User: What surface does this nanobody cover on its target, NADH dehydrogenase [ubiquinone] 1 alpha subcomplex subunit 2?

Target: MAAAVVRGLGSALAKNLREIRIHVCQTSAASKGTRDFVEQHYVDLKRANADFPILVRECSGVEARLWARYDLGKERSVSLDNMSVDQVAQSLHTLVQAKP

Starting nanobody: QVQLVESGGGLVQAGGSLRLSCAASGLEFEFYGMGWFRQAPGKEREFVAAIRMFGGIDYADSVKGRFTISRDNSKNTQYLQMNSLKPEDTAVYYCAAGRKLYLTRESDYAYWGQGTQVTVSS

Co-folded model of the target and the binder:
Amino acid sequence: MAAAVVRGLGSALAKNLREIRIHVCQTSAASKGTRDFVEQHYVDLKRANADFPILVRECSGVEARLWARYDLGKERSVSLDNMSVDQVAQSLHTLVQAKP
Amino acid sequence: QVQLVESGGGLVQAGGSLRLSCAASGLEFEFYGMGWFRQAPGKEREFVAAIRMFGGIDYADSVKGRFTISRDNSKNTQYLQMNSLKPEDTAVYYCAAGRKLYLTRESDYAYWGQGTQVTVSS
């Protein structure tokens, strides 16, 4: 599921978004799905969107969270705590499709 | 064909400095974390330092404050600046590359160099 979601996004991130940020704890159980998502899918996503900012920040004790920045400085975020890899991928897809 | 080639090793007096380089080819360097390990004769190979893909850095306690890891993605090269060297730093130093988010264990690395000898005389 996550791999198919990432493939479906293709090179299209910049169509609706200006930036994605991912915050993740290096060790917590709550961030495990987010760590797994980054390890499994970041490279493919970045290769498909080479000029698009995908920022990953590792912070001890941080809530796992996904931010998307849109036009006109608008942002949305979603908690990724305790999500599976598939749920993280779906959260990204939802933010890519949003029209704030 | 991935290759990691270390250079800069040699003989140095205690208190001295060396800078190790590791040139990588055959991989997309920006997508790998890079590390250094060392092995003294008769001992297990041990972690020294890592610089992760997203910029985080880890050092073994025994080298903190004396060694500095860095990377230059435009040259596909990582570096280990070793200052205040002690005889106990004598070892073969290995460059390694991996895609894991954390890179402090040997099993986190997919590719390894052949090693460069560092000898610190008292």

Model: It covers a helical face, from target R35 to R47, plus strand residues V56 and E58 and the loop at Q26. Numbering is sequential along each chain, not an antibody scheme. All structures and binding outcomes here are computed, and none has been tested experimentally.

User: What does E28S/F31L/L101Q/Y102D do to the nanobody?

Model: The predicted effect is strongly negative. With no reliable pose, the cause is uncertain, but the mutations remove an acid paired with target R47 and shrink or polarize three packing side chains.

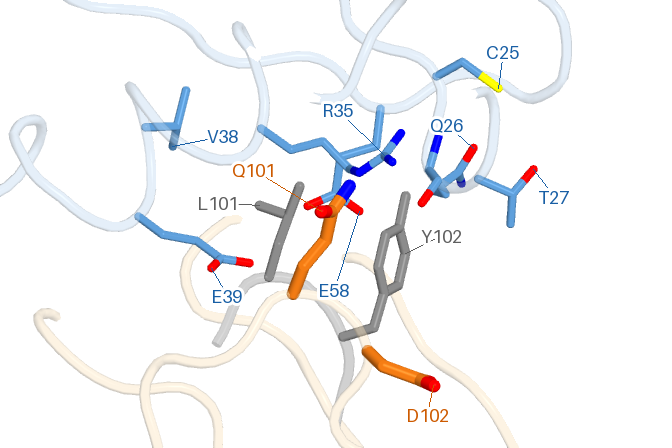
L101Q and Y102D on the starting pose near target Q26, R35 and E39, with old side chains gray, new ones orange and target residues blue. Here and below, any dashes link polar atoms that lie close in one sampled model; some don't hold up in repeat predictions, and the text doesn't count them.

User: And E28G/R52V/F54W/L101K?

Model: This candidate is expected to be a much weaker binder and has no dependable pose. Salt bridges to target R47 and E58 become impossible, and tryptophan may crowd the patch at target V38, Y42 and V56.

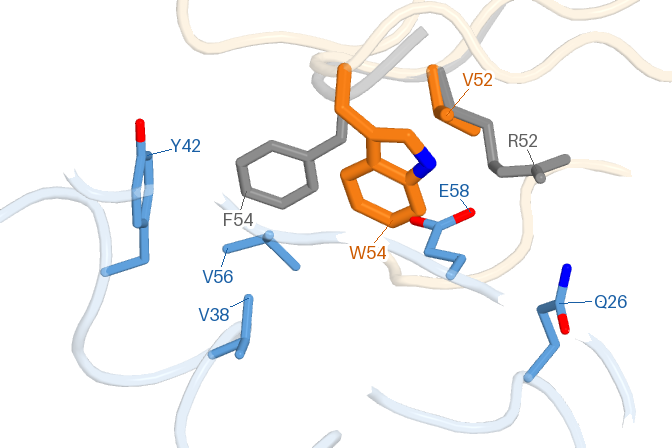
F54W and R52V on the starting pose, near target V38, Y42, V56 and E58.

User: What about F31V/R99W/Y102L?

Model: The modelled interaction gets far weaker, leaving the placement uncertain. Valine may be too small to replace the CDR1 ring lying across target Y42, V43, K46 and R47.

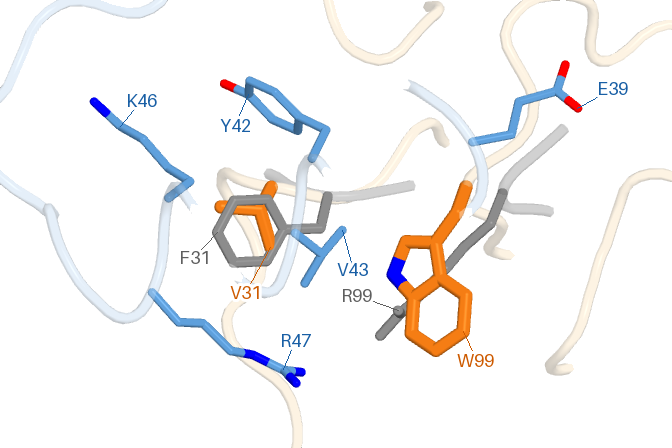
F31V and R99W beside target Y42, V43 and R47.

User: How does E28D/F31Y/R52S/I57T fare?

Model: It is predicted to strengthen binding and becomes the incumbent. Binder D28 keeps the salt bridge to target R47, and Y31 keeps most of the ring's packing. In CDR2, serine replaces arginine's salt bridge to target E58 with a hydrogen bond, perhaps letting the loop sit closer. No mutation can be credited alone.

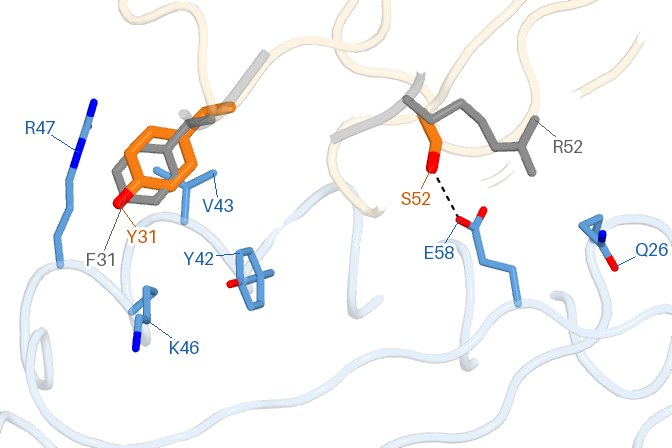
F31Y and R52S with target Y42, V43, R47 and E58.

User: What follows from D58Y/K100R/L103A?

Model: The predicted effect is positive, so these mutations carry forward. Binder Y58 packs against target Q26 and hydrogen-bonds to target E58, where the aspartate made no steady contact. In CDR3, R100 adds a salt bridge to target E39, plausibly through its broader charged group. Position 103 stays off the interface.

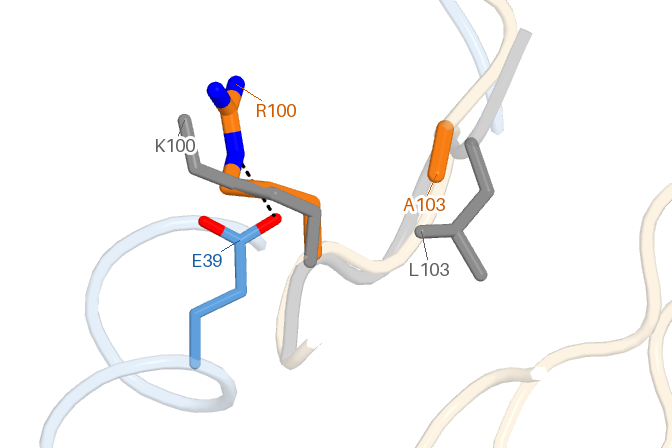
K100R and L103A with target E39.

User: And G55E/Y102L/S107E/A110D?

Model: The modelled interaction gets stronger, making this the incumbent. Binder L102 rests on target T27, where tyrosine touched both Q26 and T27. The three new acids make no steady contact, so the contacts do not explain the gain.

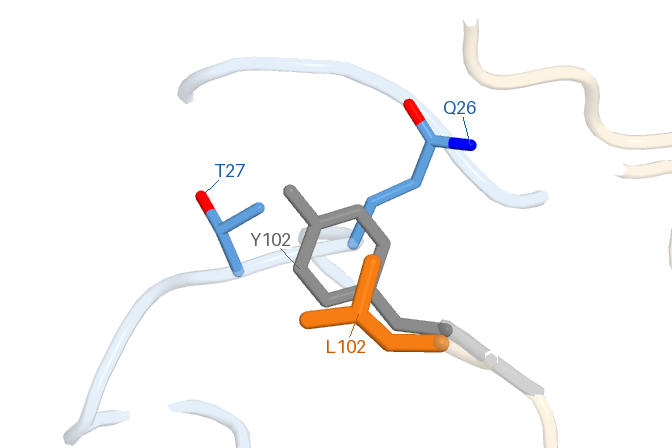
Y102L beside target Q26 and T27.

User: What does D28T/Y31F/G56R/Y58G do?

Model: It is predicted to weaken binding. Threonine cannot form a salt bridge with target R47, and the ring at binder 31 leaves target Y42. Binder R56 touches target E58 and CDR3 gains some contacts, but the R100 salt bridge, the T57 backbone bond to target Q26 and the L102 packing disappear.

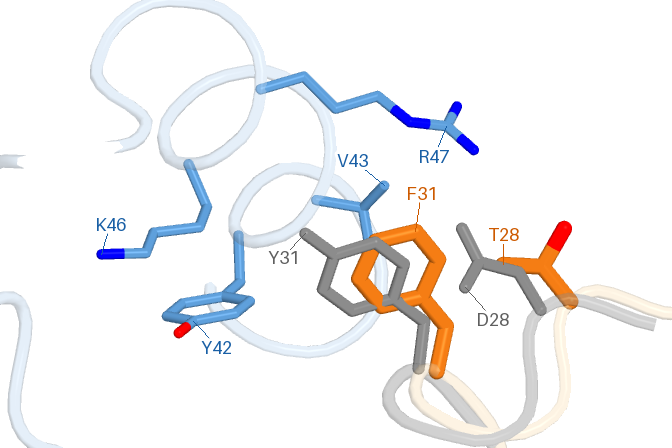
Y31F and D28T near target Y42, V43 and R47.

User: How about D28S/Y31E/F54H/L102I?

Model: A much weaker binder is expected, with no trustworthy pose. Both aromatics on the helical face become more polar, which probably suits target V38, V43 and V56 poorly, and target R47 loses its aspartate partner.

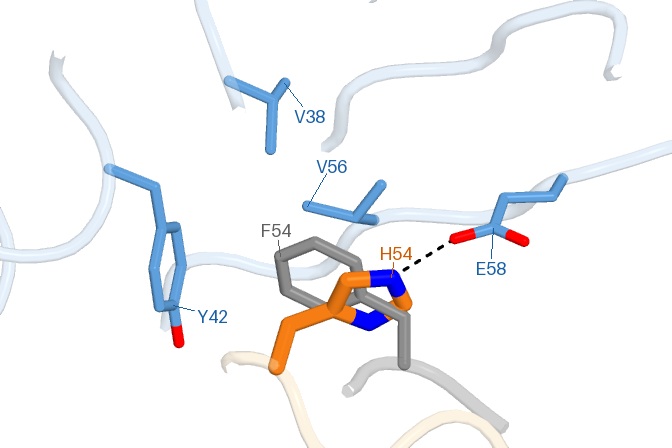
F54H with target V38, Y42 and V56.

User: And D28E/S52R/R100K?

Model: The predicted effect is sharply negative, and no pose is convincing. All three restore starting residues, so their fit seems to depend on the surroundings. Arginine at binder 52 might no longer have room in the altered CDR2.

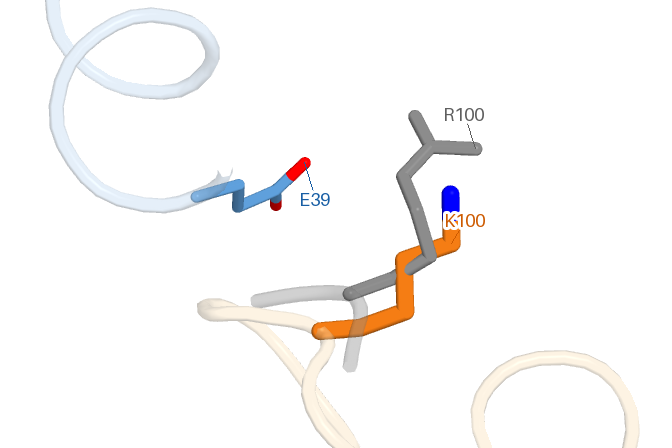
R100K beside target E39.

User: What happens with G56S/Y58H/A103I/E107D?

Model: The modelled interaction gets much weaker. Binder G56 bonded to target E58 through its backbone, whereas serine only packs there. The neighboring T57 loses its backbone bond to target Q26, and histidine gives up a slight touch on target T27. Glycine may allow a loop shape that makes both bonds.

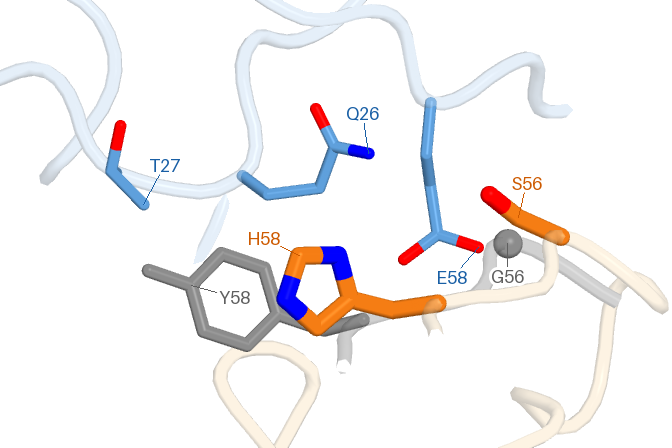
G56S and Y58H near target Q26, T27 and E58.

User: What about Y31D/G56K/R100N?

Model: This is predicted to weaken binding greatly, without a clear pose. Aspartate cannot cover target Y42 and V43 as a ring does, asparagine cannot form a salt bridge with target E39, and the CDR2 glycine is gone.

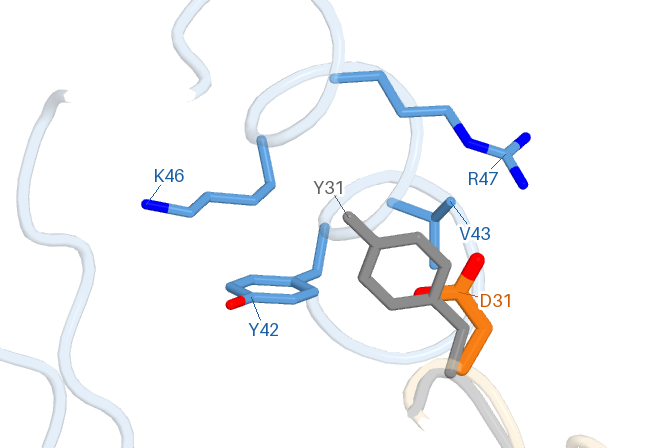
Y31D on the incumbent's pose, near target Y42, V43 and R47.

User: And S52Y/Y58L/R100Q/L101N?

Model: The candidate is expected to bind far more weakly, and its position is unresolved. Binder L101 lay against target R35, V38 and E39, packing that polar asparagine probably cannot match. Glutamine also removes the charge facing target E39.

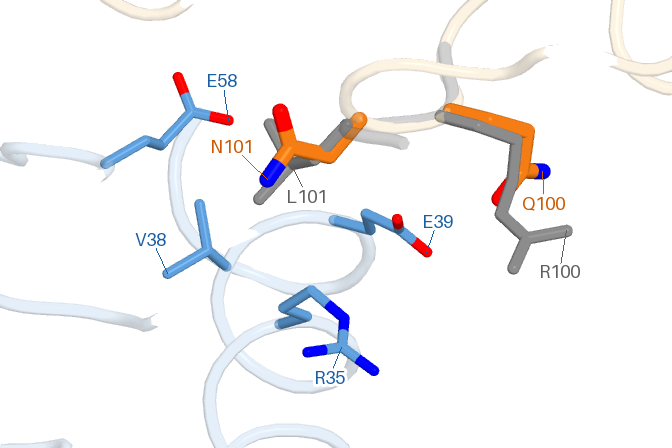
L101N and R100Q on the incumbent's pose, near target R35, V38 and E39.

User: How does Y31F/T57I/Y58D/R100K compare?

Model: Its predicted effect is negative. Binder F31 keeps the ring's packing and adds target K46, so the cost probably lies elsewhere. Lysine touches target E39 without a salt bridge, I57 only grazes target Q26 instead of bonding to it, and binder D58 makes no steady contact.

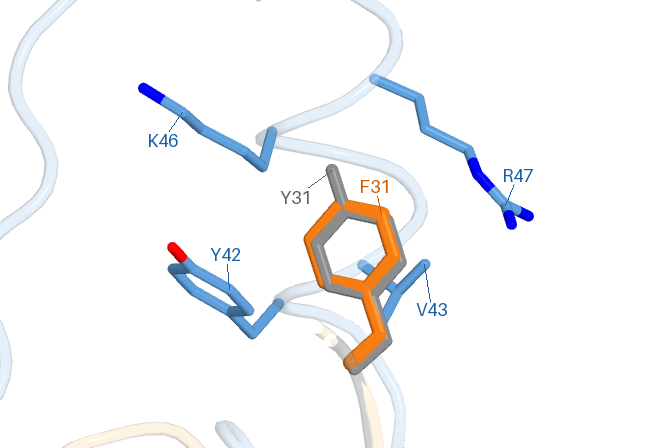
Y31F with target Y42, V43, K46 and R47.

User: What does G56L/T57A/R100P/L101K do?

Model: The modelled interaction weakens severely, and no reliable pose emerges. Proline removes the charge paired with target E39 and may distort the adjacent backbone bond to it. Both CDR2 residues that bond through their backbones also change.

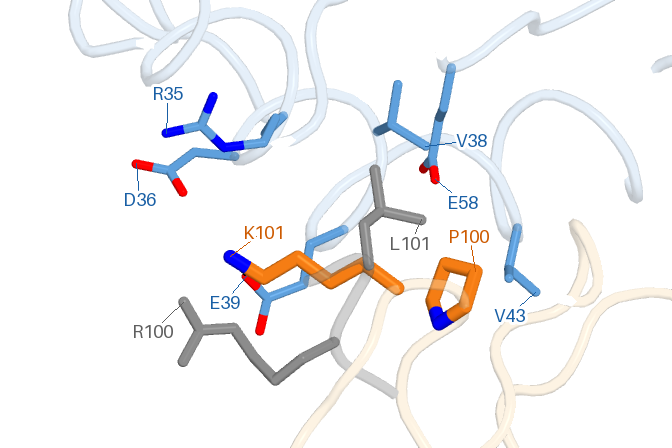
L101K and R100P near target R35, V38 and E39.

User: And S52D/R99I/L101V/L102F?

Model: Binding is predicted to be much weaker, with the pose in doubt. Aspartate could repel target E58, which serine hydrogen-bonded, and valine has less reach than leucine along the helix.

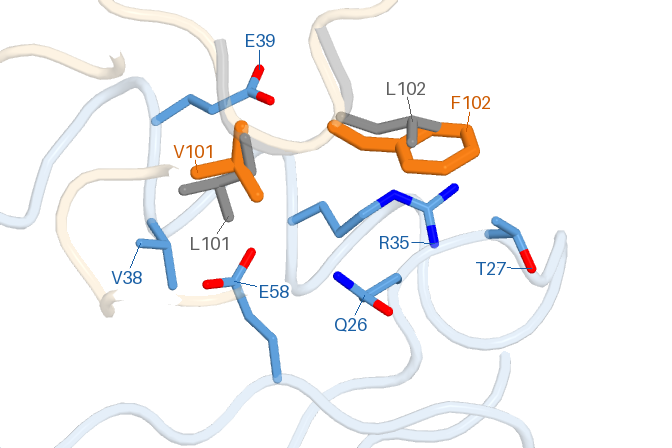
L101V and L102F on the incumbent's pose, near target T27, R35, V38 and E39.

User: What about F54Y/Y58R/R100I?

Model: The predicted effect is heavily negative, with no dependable pose. Tyrosine may push a hydroxyl into the largely nonpolar patch at target V38, Y42 and V56, while isoleucine cannot pair with the charge of target E39.

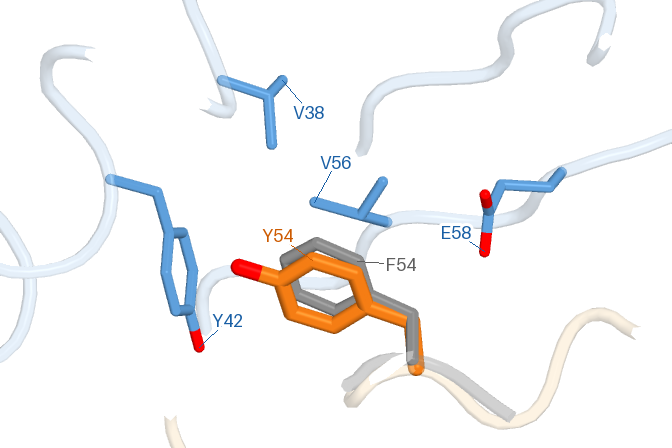
F54Y on the incumbent's pose, near target V38, Y42 and V56.

User: Which design comes out best, and what does this target want?

Model: The best combines E28D/F31Y/R52S/I57T, D58Y/K100R/L103A and G55E/Y102L/S107E/A110D. It is expected to be a much stronger binder than the start, and its modelled interface is confident.

Final nanobody: QVQLVESGGGLVQAGGSLRLSCAASGLDFEYYGMGWFRQAPGKEREFVAAISMFEGTYYADSVKGRFTISRDNSKNTQYLQMNSLKPEDTAVYYCAAGRRLLATREEDYDYWGQGTQVTVSS

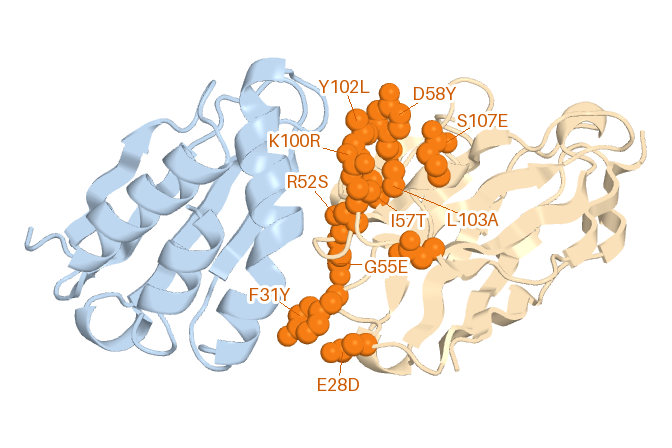
The final complex, with the target pale blue, the binder pale orange and side chains that differ from the start as orange spheres.

The predictions favor a nonpolar center: an aromatic at binder 31 over target Y42 and V43, M53 against target Y42, F54 on target V38, Y42 and V56, and L101 along target R35, V38 and E39. Around it they favor complementary charges, with binder D28 facing target R47 and binder R100 facing target E39. In CDR2, they favor small S52 and flexible G56 bonding to target E58, and T57 bonding to target Q26. Binder L102 covers target T27.

They disfavor small or charged residues at binder 31, replacing F54, G56 or L101, and giving up either salt bridge. Because mutations always come in groups, each single-position preference remains an inference.